The target was a lysozyme from Betaproteobacteria, with the sequence: MALTNKQRAGWCAIAVTIVGGFEGLRQAAYLDPVGIPTICFGETKGVRMGQRATLAQCDAMLASSLQLANHAVDDCIRAPLPDYRRAALVSFAYNVGQTSLCGSTLARKLNAGDTLGGCDELLRWTYAKGIKLPGLVKRRQAERNLCLVGAT

The starting minibinder was: EEKSKEKLFKFLGKKNKVIAKGVKALFKNEGLKKKKLKKYAKIIKMLLKFIFGSDYDDKIDELFEEILN

Folding the sequences together gives this model.
Amino acid sequence: MALTNKQRAGWCAIAVTIVGGFEGLRQAAYLDPVGIPTICFGETKGVRMGQRATLAQCDAMLASSLQLANHAVDDCIRAPLPDYRRAALVSFAYNVGQTSLCGSTLARKLNAGDTLGGCDELLRWTYAKGIKLPGLVKRRQAERNLCLVGAT
Amino acid sequence: EEKSKEKLFKFLGKKNKVIAKGVKALFKNEGLKKKKLKKYAKIIKMLLKFIFGSDYDDKIDELFEEILN
Repeated sequence: MALTNKQRAGWCAIAVTIVGGFEGLRQAAYLDPVGIPTICFGETKGVRMGQRATLAQCDAMLASSLQLANHAVDDCIRAPLPDYRRAALVSFAYNVGQTSLCGSTLARKLNAGDTLGGCDELLRWTYAKGIKLPGLVKRRQAERNLCLVGAT
Repeated sequence: EEKSKEKLFKFLGKKNKVIAKGVKALFKNEGLKKKKLKKYAKIIKMLLKFIFGSDYDDKIDELFEEILN
């Protein structure tokens, strides 16, 4: 209940929109391209083949994973973050993981006070398996625009 | 305005249920002032265009028209 109440804030609606929109929903476990069992909104932790989840279970997993991504943003980014920029970085961390976020030039630039340069770094994260994917290009553009709401 | 919100919720529910749920929760009385609600709605409109692609731009504009104006 406390998590659902926090998820009702305006930035929660933004985060759910961007992550839910780009991750998609699969209620039955499937193998991702490298053989990792995956379910719901791209969840892999503890997932086994043959597993199914209800919509309510997928929603709860999404809420939990968004909170973890938000903690990752707090760990990696020391600069103050308005709601829209936090949501963009949470979406990014959800997709690429805390290690990638903390090690990124994006994090370094934001922490140095370079907001425009930091947000623009999102546009570089468009490859999977050495291939530039139109879906990642579009997602990074959405995340970058969200990151800069009110800055331009 | 209530009809515009219902049309939006119906459209989103067909496209992506978790987005529909989050947007519906935003528009319910959650202590947000109208000006701030419109700010978040404008951001969500922009994101939906990225998510659903340009084929839906006119539909998304239509659905948000009375909400934002």

All structures and outcomes described here were computed, and none was tested experimentally.

## Round 1

The binder mutations Lys21Arg, Tyr40Phe and Phe50Met were made together. Lys21 had formed a salt bridge with target Asp59, Tyr40 had hydrogen-bonded to target Asp83, and Phe50 had rested against target Gln141, Ala142 and Asn145. The predicted interface was far worse than that of the starting design. No reliable pose emerged, although losing the tyrosine hydroxyl may have contributed.

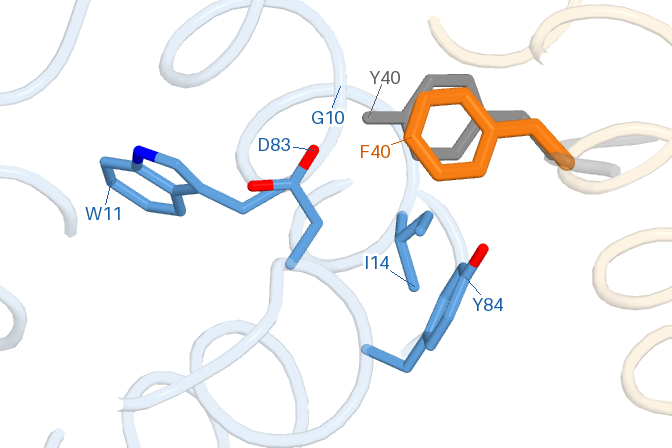
Tyr40Phe near target Gly10, Ile14 and Asp83, with the old side chain gray, the new one orange and target residues blue. Each close-up shows one of several predicted models, with close polar atoms joined by dashes; the text counts only contacts that most of the models share.

## Round 2

Ile19Val and Leu48Val shortened two side chains of the starting design that touched target Thr17, the second only lightly. The pair was predicted to strongly disfavor complex formation. The binder could not be placed confidently, leaving the cause unclear.

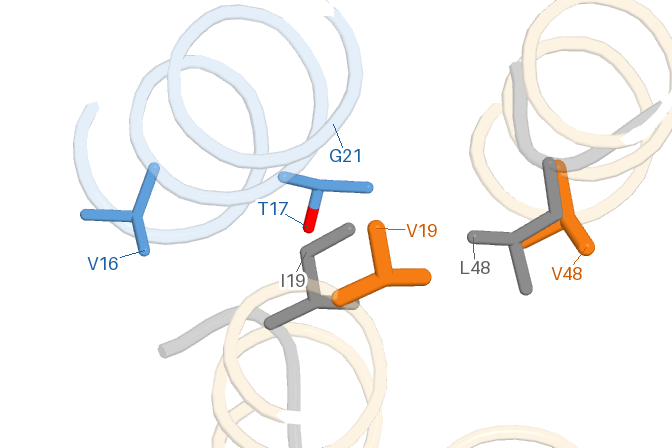
Ile19Val and Leu48Val near target Val16, Thr17 and Gly21.

## Round 3

Asn16Ser altered a hydrogen-bond partner of the target Gly20 backbone, and Ile51Leu a residue lying against target Thr17, Gly21 and Phe22. The variant was expected to bind far worse than the starting design. Its pose was uncertain, but side-chain reach or branching may have mattered.

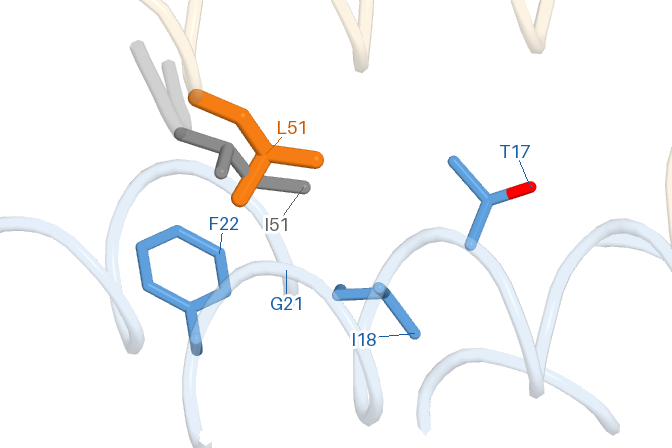
Ile51Leu near target Thr17, Gly21 and Phe22.

## Round 4

Lys21Ala, Tyr40Asp and Leu47Phe replaced residues whose target partners included Asp59, Asp83 and Leu146, respectively. Predicted binding was sharply reduced. No dependable pose resulted; removing a salt bridge and placing a carboxylate near target Asp83 were both plausible costs.

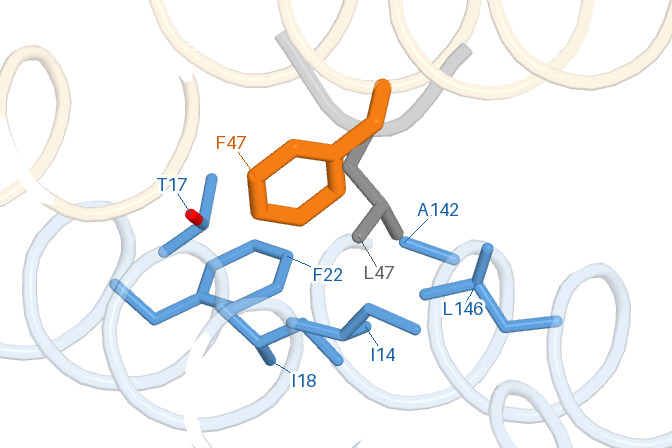
Leu47Phe near target Thr17, Ile18 and Leu146.

## Round 5

Lys17Asp, Ile19Asn and Tyr40Lys came next. Lys17 had no stable partner, Ile19 touched target Thr17, and Tyr40 met target Gly10, Ile14 and Asp83. Computed affinity came out far behind that of the starting design. The pose was unresolved, possibly because nonpolar packing had been sacrificed.

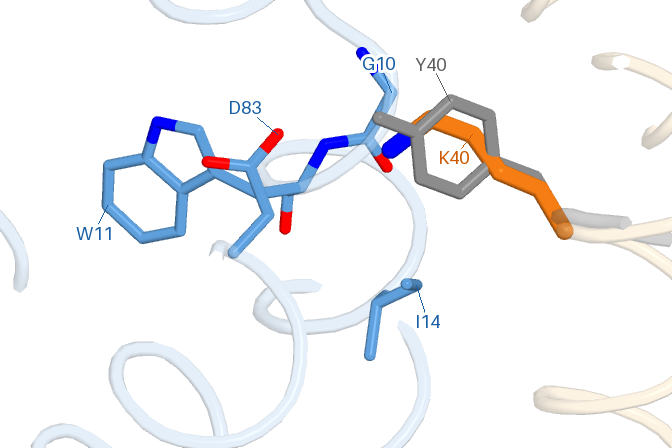
Tyr40Lys, overlaid on the earlier design's pose, near target Gly10, Ile14 and Asp83.

## Round 6

Ile19Val and Phe50Met altered residues touching target Thr17 and the target helix around Ala142, respectively, while Lys33Ser changed a loop residue with no lasting contact. The modelled interface was worse than that of the starting design. Val19 only grazed the target, and Met50 gained a backbone hydrogen bond to target Lys138 but left Asn145, suggesting a net loss of packing.

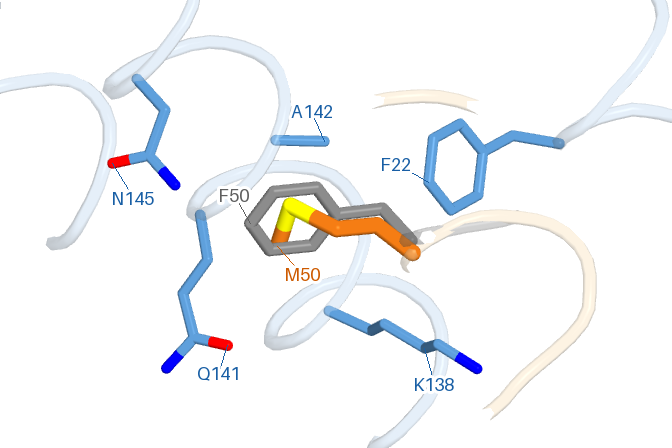
Phe50Met near target Lys138, Gln141, Ala142 and Asn145.

## Round 7

Lys17Tyr and Val18Gly changed neighbors in the binder's second helix, of which only Val18 had held contacts, with target Val16 and Phe41. Relative to the starting design, the pair was predicted to strongly favor complex formation, and both were kept.

Tyr17 lay against target Leu25, Phe41 and Leu55 and hydrogen-bonded to Asp59, while binder Lys21 now reached target Val16. Tyrosine probably suited this patch by offering a ring to its nonpolar residues and a hydrogen bond to its acid. Glycine may have made room, but the two effects were not separated.

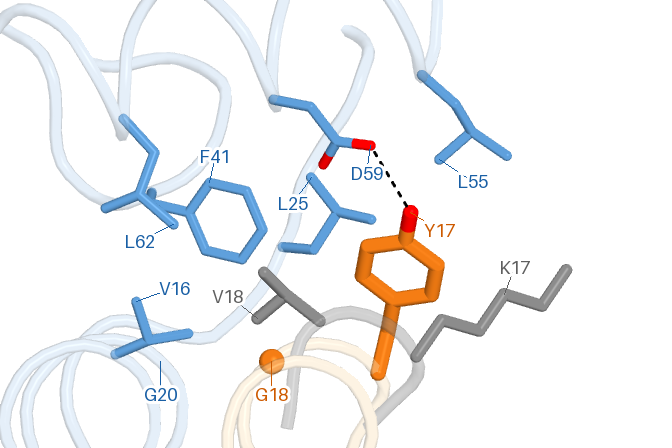
Val18Gly and Lys17Tyr near target Val16, Leu25, Phe41, Leu55 and Asp59.

## Round 8

Ala25Met, Leu32Phe and Lys36Glu followed. Ala25 had touched target Ala13, and the other two had no persistent partner. The variant was expected to bind better than the best design so far, and all three were carried forward.

Met25 spanned target Cys12, Ala13 and Val16, Phe32 covered target Ala9 and Gly10, and Glu36 formed a salt bridge with target Lys6. The small residues of this target helix probably left space for larger nonpolar groups, and the reversed charge complemented the lysine.

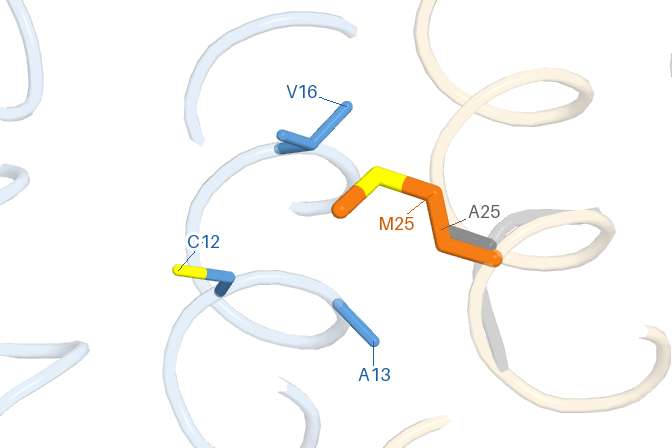
Ala25Met near target Cys12, Ala13 and Val16.

## Round 9

Phe32His, Tyr40His and Leu47Phe were combined. On the target, Phe32 had covered Ala9 and Gly10, Tyr40 had met Gly10, Ile14 and Asp83, and Leu47 had touched Ile18 and Leu146. Predicted binding was reduced. His40 retained the hydrogen bond to target Asp83, but His32 disengaged and Phe47 shifted from target Leu146 toward Phe22, so poorer nonpolar coverage was a possible cause.

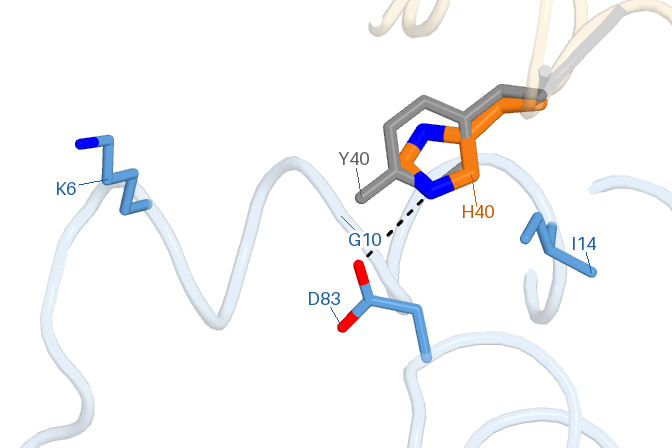
Tyr40His near target Gly10, Ile14 and Asp83.

## Round 10

Lys21Asn replaced the salt-bridge partner of target Asp59, and Phe50Met a ring contacting target Phe22, Lys138, Gln141 and Ala142. Computed affinity fell behind that of the best design so far. Asn21 merely brushed the target, and Met50 exchanged target Phe22 and Lys138 for Asn145. The lost charge pair probably contributed.

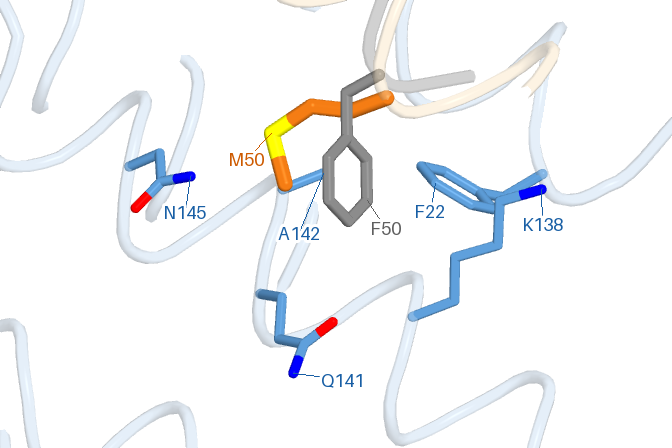
Phe50Met near target Phe22, Lys138, Ala142 and Asn145.

## Round 11

Gly18Val restored a side chain where glycine had skimmed target Val16 and Phe41, and Met25Lys replaced the residue covering target Cys12, Ala13 and Val16. The predicted interface was worse. Val18 regained its original contacts, but Lys25 found no stable partner and binder Lys21 lost packing. Crowding by valine or a charge on a nonpolar patch could have been responsible.

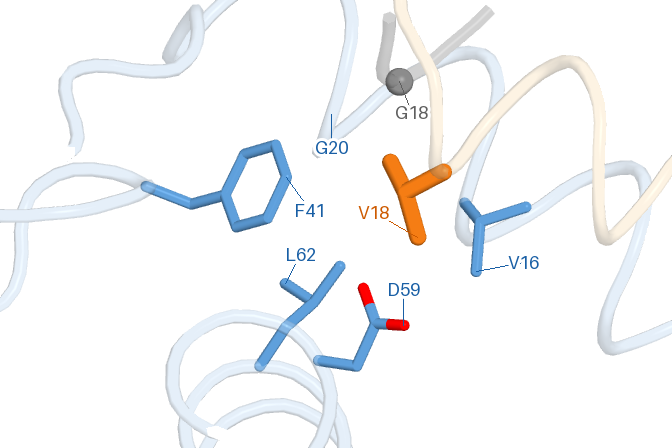
Gly18Val near target Val16, Phe41 and Asp59.

## Round 12

Tyr17Arg replaced the ring against target Leu25, Phe41, Leu55 and Asp59, while Val23Gln and Gly31Glu changed residues grazing target Thr17 and Lys6, respectively. The set was predicted to strongly disfavor complex formation. Without a trustworthy pose, lost aromatic packing was only a tentative explanation.

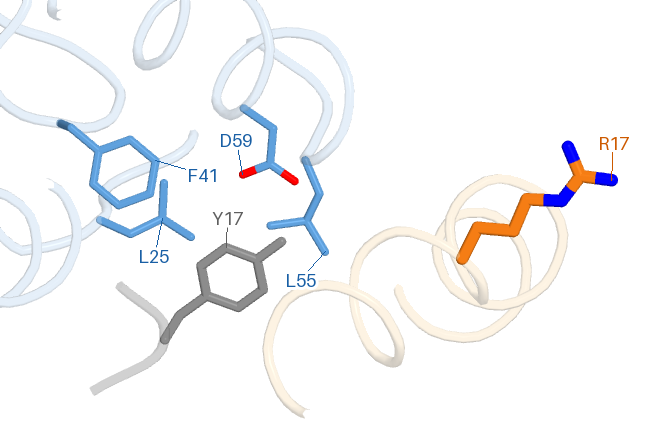
Tyr17Arg, overlaid on the earlier design's pose, near target Leu25, Phe41, Leu55 and Asp59.

## Round 13

Tyr17Asn changed the same tyrosine, and Leu26Phe enlarged a residue in faint contact with target Ala13. The variant was expected to bind far worse than the best design so far. Phe26 settled on target Ala13, but Asn17 scarcely reached target Leu25 and was probably too small and polar for the patch.

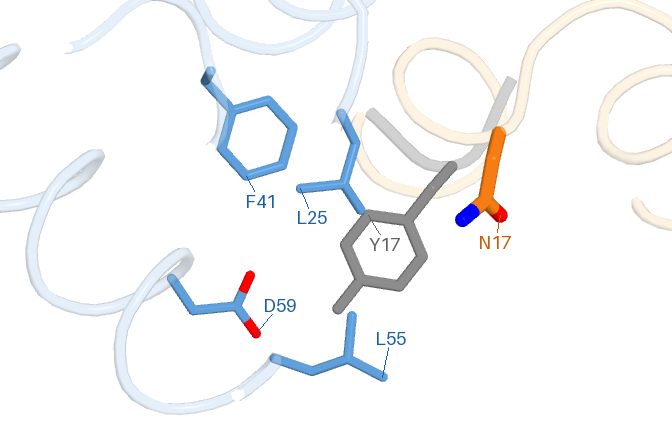
Tyr17Asn near target Leu25, Phe41, Leu55 and Asp59.

## Round 14

Tyr17Thr, Leu26Val and Leu47Val shrank those two positions and the leucine touching target Ile18 and Leu146. Modelled binding dropped steeply. Thr17 retained only target Leu25, and Val47 only target Leu146, suggesting that the shorter side chains underfilled their sites.

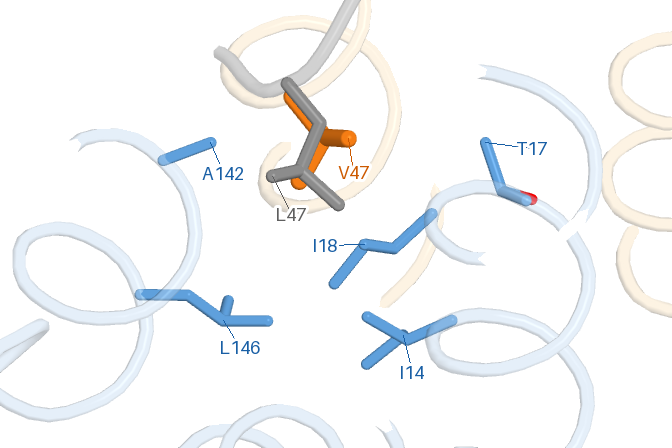
Leu47Val near target Ile18, Ala142 and Leu146.

## Round 15

Ile19Val, Asn29Phe and Asp58Lys were made together. Ile19 had contacted target Thr17 and Gly21, Asn29 had grazed target Ala9, and Asp58 had no regular partner. Computed affinity came out ahead of that of the best design so far, and all three were retained.

Phe29 lay across target Asn5, Lys6 and Ala9, whereas Val19 made only light contact and Lys58 none that persisted. Binder Met46 and Phe50 also gained target Asn145. Wider coverage by the new ring was a plausible explanation, although its contribution was not isolated.

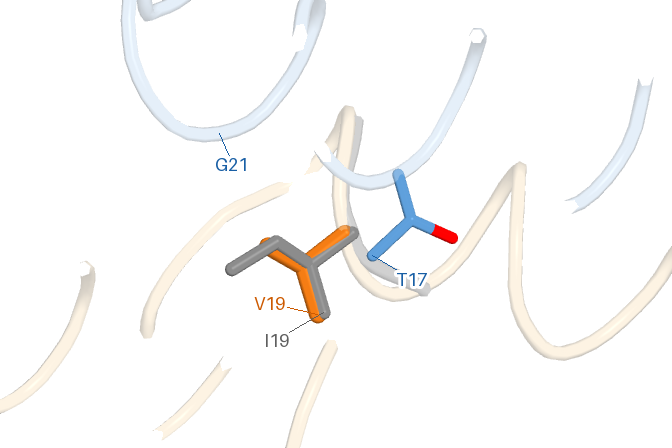
Ile19Val near target Thr17 and Gly21.

## Round 16

Gly18Val, Val19Leu and Gly22Ala enlarged three residues that had lightly touched the target helix around Thr17. The predicted interface was worse than that of the best design so far. All three made firmer contacts, but binder Lys21 lost target Val16 and Leu62. Added bulk may have shifted the closely apposed helices.

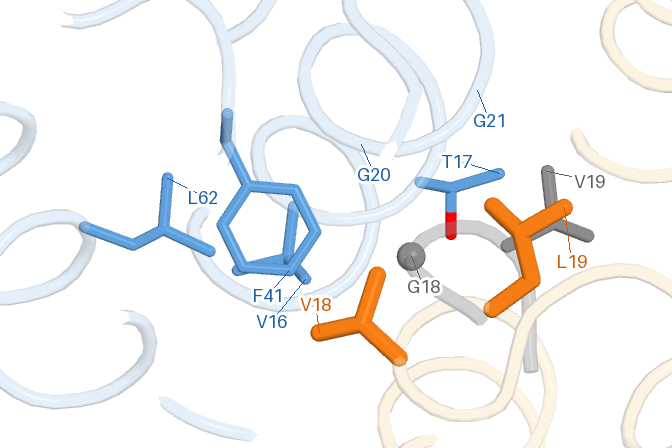
Gly18Val and Val19Leu near target Val16, Thr17, Gly21 and Phe41.

## Round 17

Asn16Leu, Glu36Asp and Ile51Tyr affected, respectively, a hydrogen bond to the target Gly21 backbone, the salt bridge with target Lys6, and packing against target Gly21 and Phe22. They were predicted to strongly disfavor complex formation. No pose was credible, but leucine's side chain cannot hydrogen-bond, and tyrosine may have been too large.

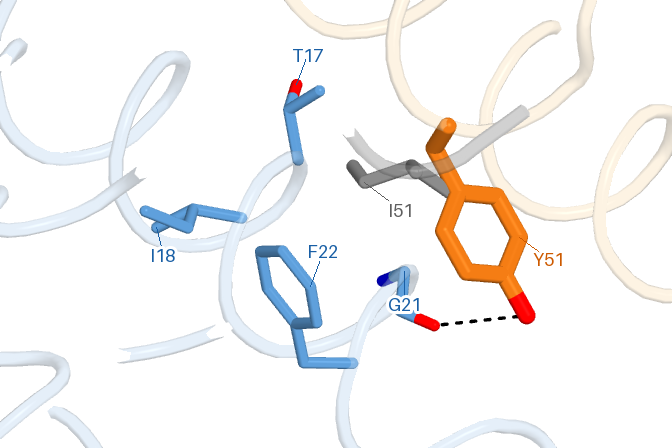
Ile51Tyr near target Thr17, Gly21 and Phe22.

## Round 18

Met25Glu replaced the residue spanning target Cys12, Ala13 and Val16, and Phe50Trp the ring against target Lys138, Gln141, Ala142 and Asn145. The variant was expected to bind worse than the best design so far. Glu25 kept only target Ala13, and Trp50 traded target Lys138 and Gln141 for Leu146. Either the charge or the larger ring may have fitted poorly.

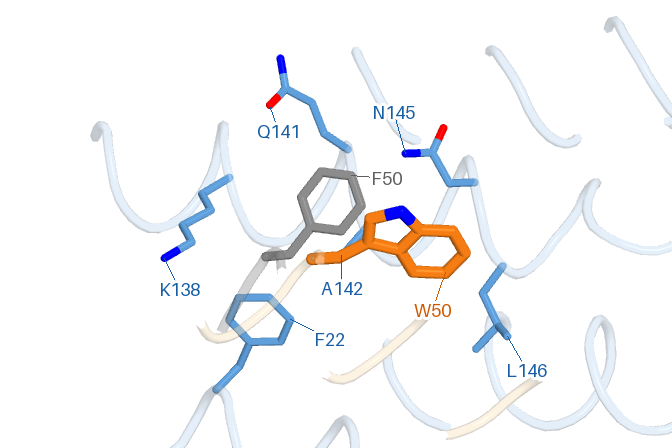
Phe50Trp near target Lys138, Gln141, Ala142, Asn145 and Leu146.

## The resulting design

The best design overall came from round 15: EEKSKEKLFKFLGKKNYGVAKGVKMLFKFEGFKKKELKKYAKIIKMLLKFIFGSDYDKKIDELFEEILN

It carried Lys17Tyr, Val18Gly, Ile19Val, Ala25Met, Asn29Phe, Leu32Phe, Lys36Glu and Asp58Lys, and was predicted to bind far better than the starting design through a confidently modelled interface.

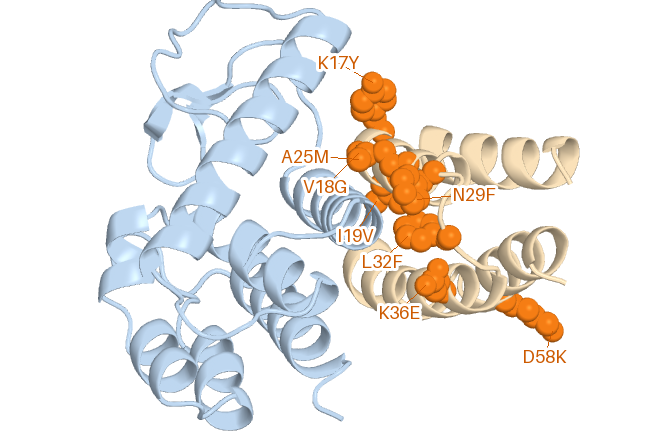
The final complex, with the target pale blue, the binder pale orange and side chains that differ from the start as orange spheres.

Because mutations always came in groups, preferences at single positions remained inferences. The predictions favored binder Tyr17 on the target patch of Leu25, Phe41, Leu55 and Asp59, with glycines at binder positions 18 and 22. They favored large nonpolar groups (binder Met25, Phe29 and Phe32) along target Asn5 to Val16, and retention of the packing by binder Ile43, Met46, Leu47, Phe50 and Ile51. The preferred polar links joined binder Asn16, Lys21, Glu36 and Tyr40 to the target's Gly21 backbone, Asp59, Lys6 and Asp83, respectively. The predictions disfavored combinations that replaced Tyr17, Tyr40 or Phe50, charged position 25, resized Leu47, or added bulk where the binder's second helix ran close to the target.